Mutating a nanobody against the chaperone NapD

The target is the chaperone NapD from Pseudomonadota: MSDKGHHHSGKTDGGNPRMSICSLVVYSKPEKVPAVSKQISAMEGVEINADSGDGRLVVSIDHPDRSHCSKMIMDMSAMKGVINTSLIYEYYE

The starting nanobody, numbered sequentially rather than by an antibody scheme, is: QVQLQESGGGLVQAGGSLRLSCAASGTDISNAYPGWYRQAPGKEREFVATISSGGSTDYADSVKGRFTISRDNAKNTVYLQMNSLKPEDTAVYYCAVGDLGGTFTPYWGQGTQVTVSS

Computed backbone of the complex, before any changes:
């Protein structure tokens, strides 16, 4: 996607509808990681960026709807086998 | 300090109704994203309902048409009206609030027991 601001200002891709992003660690019981990973991978806008193999999953959420991001974190916190979640950072434009 | 206090649980016969309340203190939840989750014995905690700051609602398929989430921002309170209750609705019901104060970290209440007898 080209940046159309070159004549008046800097370049952009015309705005990305996915303007909310956050990253978190999902702490899971090690034996539950396969089930937790499967559920997390099925969520819209959610990606597992790292899997320690010992129960720590680094997860990012990138979605244009801020309410969706909030619900995904609440759903992750409610999953069986998930001990806790810990926010690393959040960003939106 | 943010606190969420659920109330309104209890014992009710199948077909009956209960209204759960979640009163928030320590912060205003008018622009937050509250919801209800429940956990039956031996099962995973599951989503029940959410309501956005704009009033848009979402429900689990198992409760659609029977449960209604609402909010009263003047009382800083979220409600779950539960009608046509079934024994399978027996669970501890938890209030959750996301997107509070511009952070995605959710806050959880301690839960209220709902028991539906046949």
């Amino acid at each position: 996607m080209s940046d159309k601001g070159h004549h008046h200002s800097g370049k952009t891709d015309g705005g990305n509808p996915r303007m909310s992003i956050c990253s978190l660690v999902v702490y899971s019981k090690p034996e539950k990681v396969p089930a937790v990973s499967k559920q997390i991978s099925a969520m819209e806008g959610v990606e597992i960026n790292a899997d320690s193999g010992d129960g720590r999953l680094v997860v990012s959420i990138d979605h244009p709807d801020r309410s969706h991001c909030s619900k995904m974190i609440m759903d992750m916190s409610a999953m069986k086998g998930v001990i806790n979640t810990s926010l690393i950072y959040e960003y939106y434009e | 300090q943010v606190q969420l206090q659920e109330s309104g649980g209890g014992l009710v016969q199948a077909g009956g109704s209960l209204r759960l309340s979640c009163a928030a203190s320590g912060t205003d939840i008018s622009n937050a994203y509250p919801g209800w989750y429940r956990q039956a014995p031996g099962k995973e905690r599951e989503f029940v309902a959410t309501i956005s700051s704009g009033g848009s609602t979402d429900y689990a398929d198992s409760v659609k048409g029977r449960f209604t989430i609402s909010r009263d921002n003047a009382k800083n309170t979220v409600y779950l009206q539960m009608n046509s209750l079934k024994p399978e609705d027996t669970a501890v019901y938890y209030c959750a609030v996301g997107d509070l104060g511009g952070t995605f970290t959710p806050y959880w209440g301690q839960g209220t027991q709902v028991t539906v007898s046949s």

All structures and binding effects described here are computed predictions, not measurements.

The first design makes Gly98Leu, Thr103Asp and Pro106Val in the nanobody's CDR3, and it ranks better than the start. Leu98 rests on the target's helical residues Ser70, Ile73 and Met74, a surface that glycine hardly reached. Val106 keeps proline's contacts with target Ile73 and Met74 and adds Ser77, while Asp103 has no steady partner. Better coverage of the helix may outweigh the loss of binder Asp99's salt bridge to target Arg66, although no single mutation can be credited. This design becomes the reference, the one to build on and compare against.

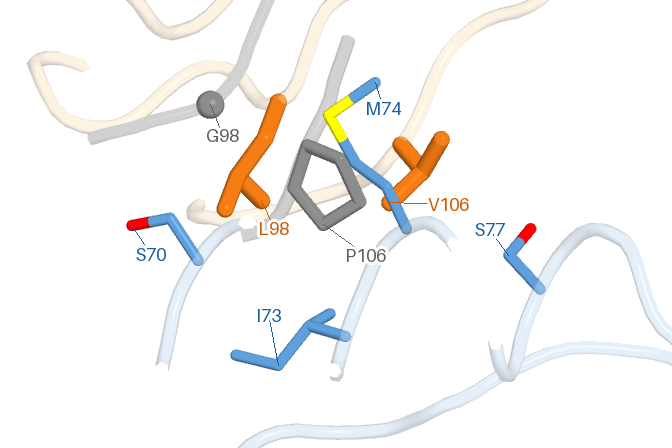
Pro106Val and Gly98Leu beside NapD Ser70, Ile73, Met74 and Ser77, with old side chains gray, new ones orange and target residues blue. The close-ups each come from a single predicted structure, whose polar contacts are dashed; the text goes by what most predictions agree on, which may be fewer bonds.

Phe104Trp alone leaves the ranking about unchanged. Both rings lie against NapD Ile73, Leu87 and Glu90, and the larger indole also reaches Cys22. The site seems to accept either aromatic, and the reference keeps phenylalanine.

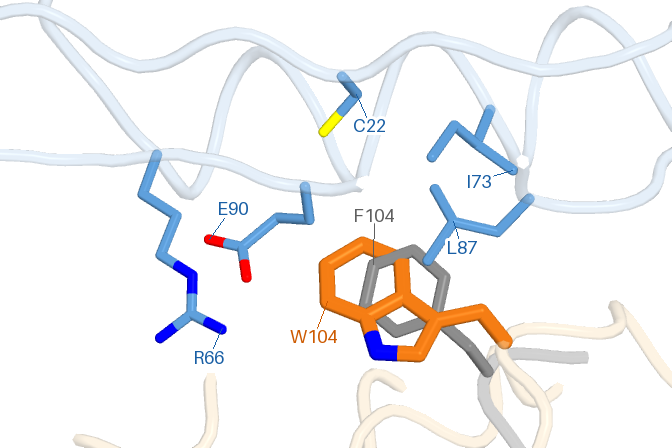
Phe104Trp among target Cys22, Arg66, Ile73, Leu87 and Glu90.

With Ser52Thr, Asp58Tyr and Val106His, the nanobody is far less likely to bind, by the model. In the reference, Ser52 and Asp58 only graze NapD, whereas Val106 sits against its Ile73, Met74 and Ser77. A bulkier, polar histidine may fit poorly there, but the variant cannot be placed reliably, so this is conjecture.

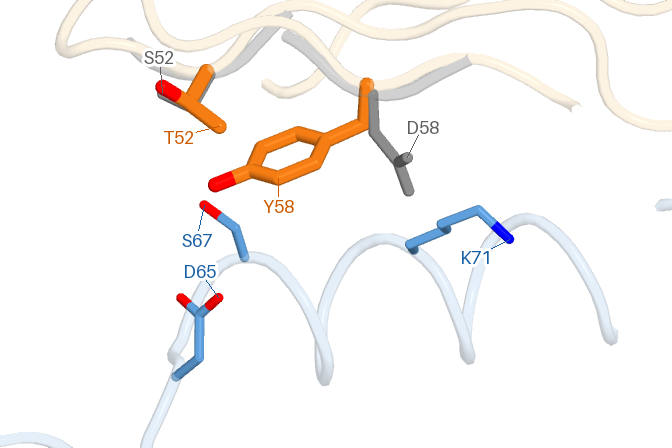
Asp58Tyr and Ser52Thr, overlaid on the reference pose, near target Asp65, Ser67 and Lys71.

Combining Gly35Ala, Asp58Tyr and Leu100Phe is expected to reduce affinity. The original residues only brush the target: Gly35 at Met74, Asp58 at Lys71, and Leu100 at Arg66 and Ser70. Again there is no trustworthy binding geometry to interpret. Asp58Tyr is shared with the previous design, which makes it a suspect without isolating it.

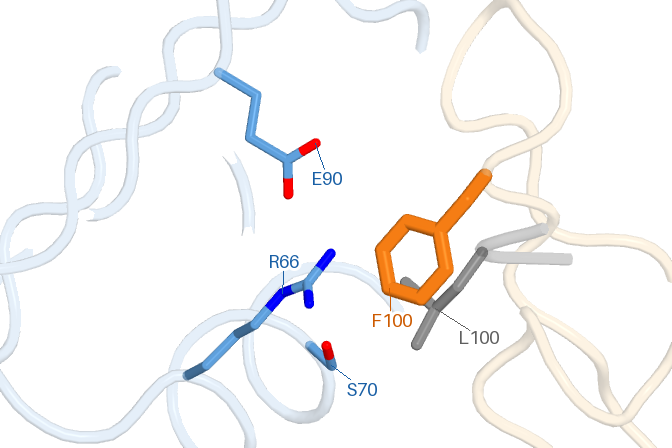
Leu100Phe near target Arg66, Ser70 and Glu90.

Next come Tyr33Asp, Gly101Arg and Phe104Trp, which together are expected to enhance affinity. Tyr33 in CDR1 lay across NapD Ser67, Ser70, Lys71 and Met74. Aspartate covers less surface, but forms a salt bridge with the target's Arg66 and a hydrogen bond with its Ser70. Arg101 finds no lasting contact, and Trp104 again adds target Cys22. Since tryptophan alone made little difference, the new polar pairing is the likeliest explanation. All three mutations enter the reference.

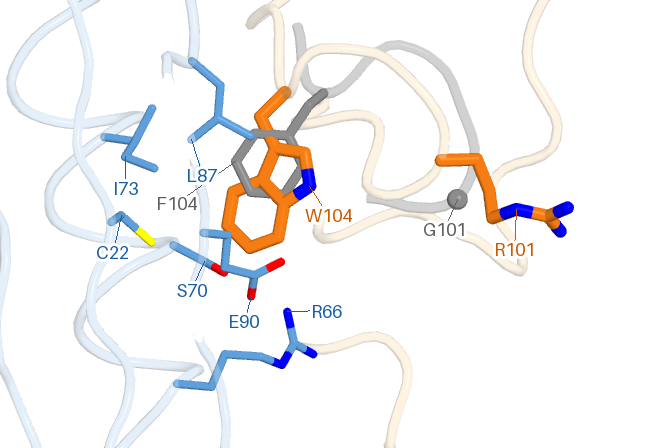
Phe104Trp and Gly101Arg with target Cys22, Arg66, Ser70, Ile73, Leu87 and Glu90.

Asp33Gly on its own ranks far worse. Removing the side chain removes the bonds to NapD Arg66 and Ser70, leaving only a faint touch on Met74. This isolates the value of the aspartate over glycine, though a looser backbone could add to the penalty.

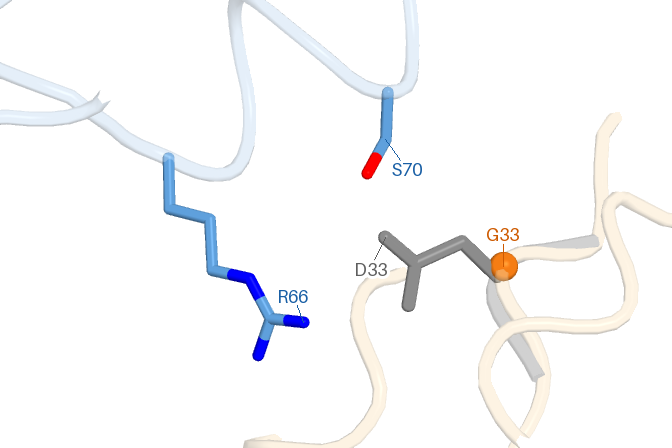
Asp33Gly beside target Arg66 and Ser70.

One position along, Pro34Ala makes binding more likely, by the model, and joins the reference. Either residue only skims target Met74. Elsewhere, binder Thr50 gains contact with target Lys71, while binder Leu98 loses its contact with Met74. Releasing proline's backbone constraint may let CDR1 settle differently, but the direct contacts do not explain the gain.

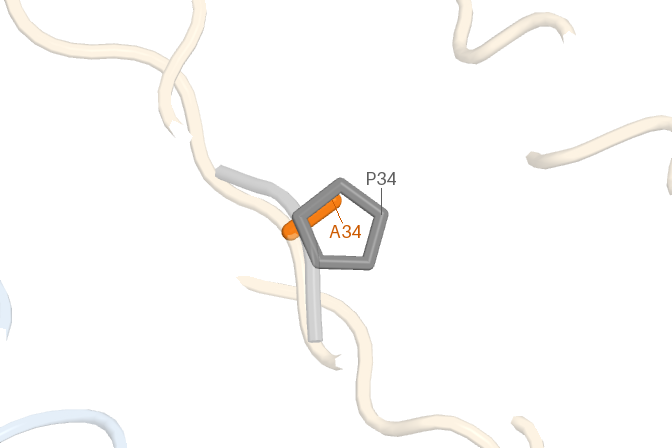
Pro34Ala, with no target residue close enough to draw.

Thr50Glu, in CDR2, is expected to lower affinity. Glutamate beside NapD Lys71 looks attractive on charge alone, yet it simply rests against the lysine as threonine did, with no salt bridge. The carboxylate may pay for shedding water and get little in return.

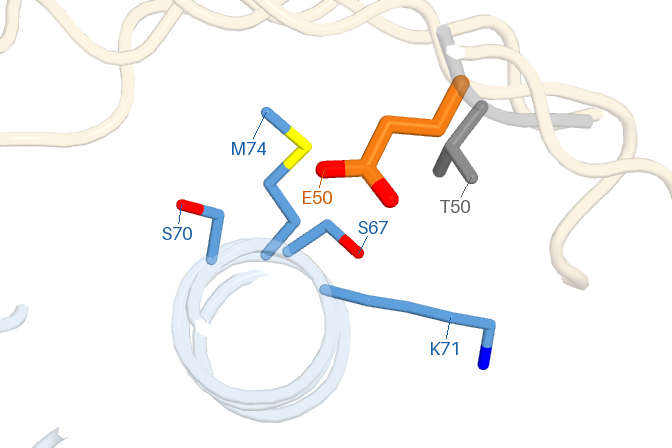
Thr50Glu near target Ser67, Ser70, Lys71 and Met74.

The design carrying Asp33Glu, Ser56Phe and Arg101Pro ranks far below the reference. Glu33 still touches target Ser70 but loses the hydrogen bond, suggesting that side-chain length matters as well as charge. Binder positions 56 and 101 have no steady target contact before or after, although proline could also distort CDR3.

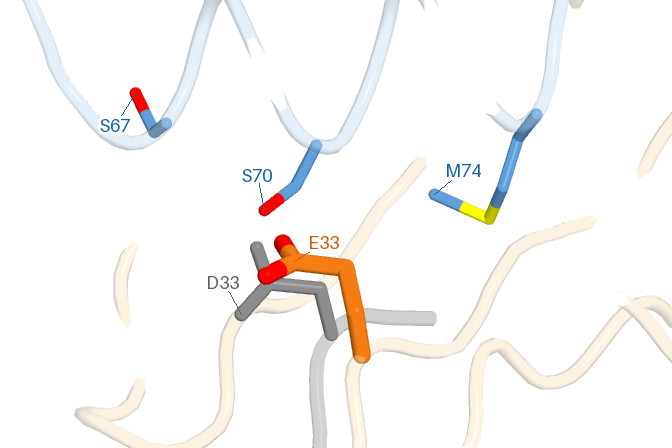
Asp33Glu with target Ser67, Ser70 and Met74.

Ser52Lys, Asp58Asn and Leu98Phe are together expected to reduce affinity sharply. Lys52 makes fuller contact with NapD Ser67, Asn58 remains marginal at its Lys71, and Phe98 adds target Met74 to Ser70 and Ile73. These added contacts do not account for the drop. Perhaps the rigid ring crowds the helix, or the new lysine sits uncomfortably near the positive charge of target Arg66.

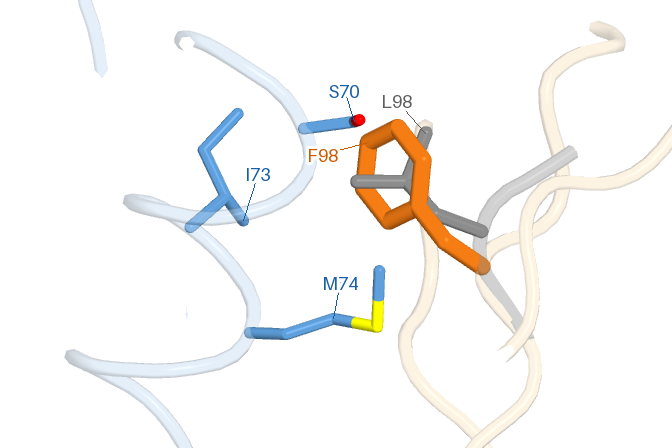
Leu98Phe against target Ser70, Ile73 and Met74.

Introducing serines through Asp28Ser, Ala32Ser and Gly102Ser gives a design that ranks better and becomes the reference. None of these positions holds a steady contact with NapD, before or after. Binder Leu98 regains target Met74, Trp104 exchanges target Cys22 for Cys69, and Val106 loses target Ile73. The benefit is presumably indirect, perhaps through loop shape, and cannot be assigned to any one serine.

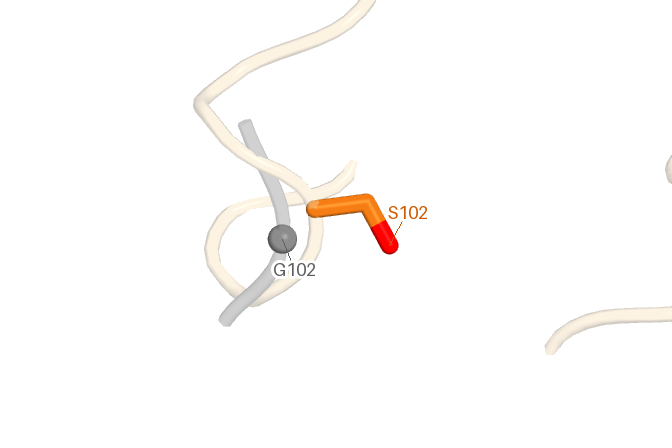
Gly102Ser, with no target residue near enough to be shown.

Gly35Pro, Leu98Ile and Leu100Lys make the nanobody much less likely to bind, by the model. Pro35 leans more fully on NapD Met74 and Ile98 keeps leucine's partners, but Lys100 largely gives up the contact that leucine made with target Arg66. The salt bridge from binder Asp33 to that arginine also disappears. Repulsion between lysine and arginine is plausible, as is backbone strain from proline.

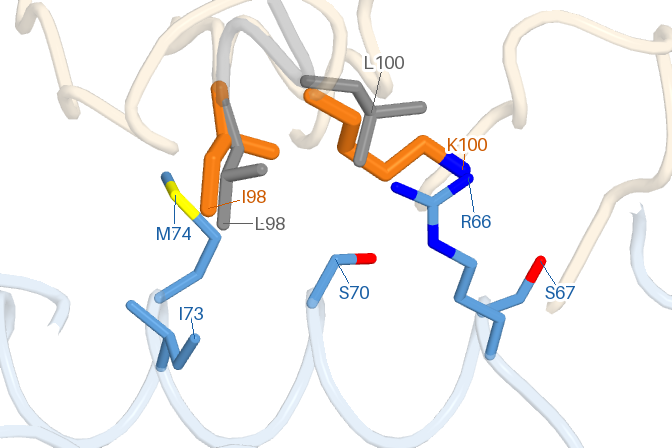
Leu98Ile and Leu100Lys beside target Arg66, Ser67, Ser70, Ile73 and Met74.

A design with Ser52Gly, Ser56Trp and Asp103Glu ranks far worse. Trp56 lies on NapD Ser67 and Ser70, where serine had only a glancing contact, while Gly52 falls out of touch and Glu103 stays peripheral. Meanwhile binder Glu44, Thr50 and Leu98 lose target Lys80, Lys71 and Ile73, respectively. The bulky indole may gain its foothold by shifting the rest of the interface.

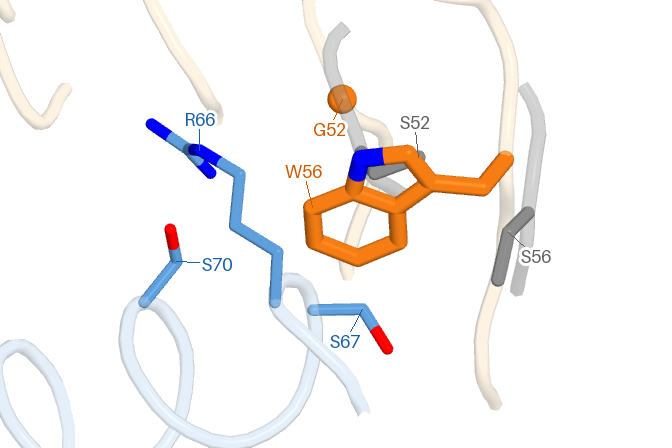
Ser56Trp and Ser52Gly near target Arg66, Ser67 and Ser70.

For Gly35Asn, Leu98Tyr and Trp104Asp, the expectation is reduced affinity. Trp104 was nestled among NapD Arg66, Cys69, Ser70, Ile73, Leu87 and Glu90, and aspartate holds none of them. A small acid seems ill suited to a partly hydrophobic site that already includes a glutamate. Tyr98 keeps leucine's contacts and Asn35 meets target Met74, but binder Asp33 loses its salt bridge. Binder Leu100 picks up target Cys22, Leu87 and Glu90, which may cushion the loss.

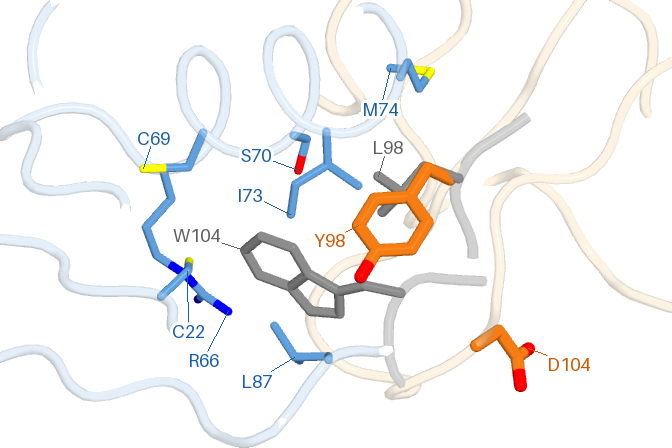
Trp104Asp and Leu98Tyr with target Cys22, Arg66, Cys69, Ser70, Ile73, Met74 and Leu87.

Ser56Thr, Leu98Thr and Asp103Ser together rank worse. The shorter Thr98 no longer reaches NapD Ile73 and only grazes Ser70 and Met74, and binder Asp33 again loses its bridge to target Arg66. Binder positions 56 and 103 were marginal already, so thinner hydrophobic coverage at 98 is the most natural reading.

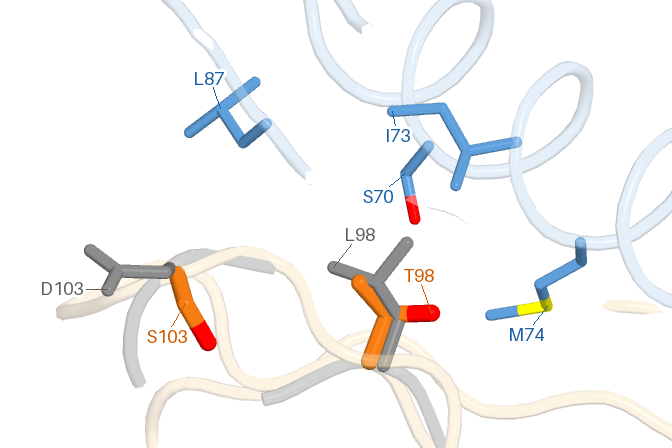
Leu98Thr and Asp103Ser near target Ser70, Ile73, Met74 and Leu87.

With Asp33Leu, Thr50Val and Ser53Ile, binding is far less likely, by the model. Leu33 touches NapD Ser70, Lys71 and Met74 but cannot supply aspartate's salt bridge or hydrogen bond. Val50 retains target Lys71, and Ile53 has no steady partner. Binder Tyr37 also loses its packing against target Asp75 and its hydrogen bond to that residue's backbone. Added hydrophobic contact apparently fails to repay the lost polar bonds.

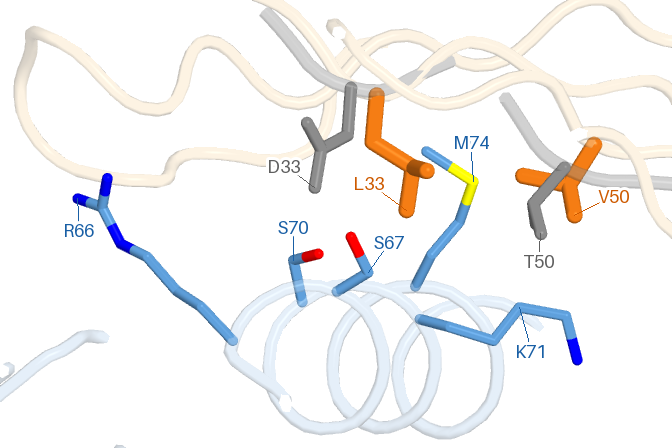
Asp33Leu and Thr50Val beside target Arg66, Ser67, Ser70, Lys71 and Met74.

The best design overall is the reference established by the three serine mutations, and it ranks far better than the start. It carries Asp28Ser, Ala32Ser, Tyr33Asp, Pro34Ala, Gly98Leu, Gly101Arg, Gly102Ser, Thr103Asp, Phe104Trp and Pro106Val, and its interface is predicted with confidence.

Its sequence is: QVQLQESGGGLVQAGGSLRLSCAASGTSISNSDAGWYRQAPGKEREFVATISSGGSTDYADSVKGRFTISRDNAKNTVYLQMNSLKPEDTAVYYCAVLDLRSDWTVYWGQGTQVTVSS

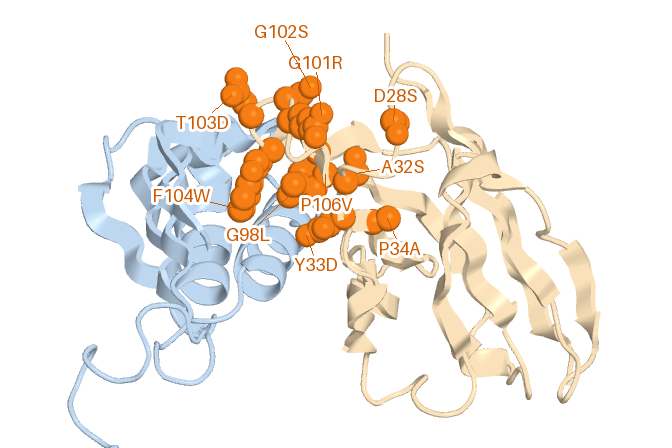
The final complex, with NapD pale blue, the nanobody pale orange and side chains that differ from the start as orange spheres.

Against NapD, the predictions favor hydrophobic coverage of the helix around Ile73 and Met74, flanked by well-placed polar groups. On the binder, that means leucine at 98, a compact nonpolar residue such as valine at 106, and phenylalanine or tryptophan at 104 to span target Ile73, Leu87 and Glu90. Position 33 does best with aspartate, which pairs with target Arg66 and Ser70, and its neighbor at 34 does better as alanine than as proline. Uncharged Leu100 and Thr50 lie against target Arg66 and Lys71, respectively. The binder's framework residues Tyr37, Glu44, Arg45, Phe47 and Trp108 complete the interface along the target stretch from Lys71 to Lys80, though no mutation tests them.

The predictions argue directly against glycine at binder position 33 and glutamate at 50. Combined mutations also suggest avoiding glutamate or leucine at 33, aromatic or beta-branched residues at 98, lysine at 100, aspartate at 104, histidine at 106, and replacements for Gly35, Ser52, Ser56 or Asp58. Extra contact alone is a poor guide, particularly when it comes at the cost of the polar bonds or the packing along the target helix.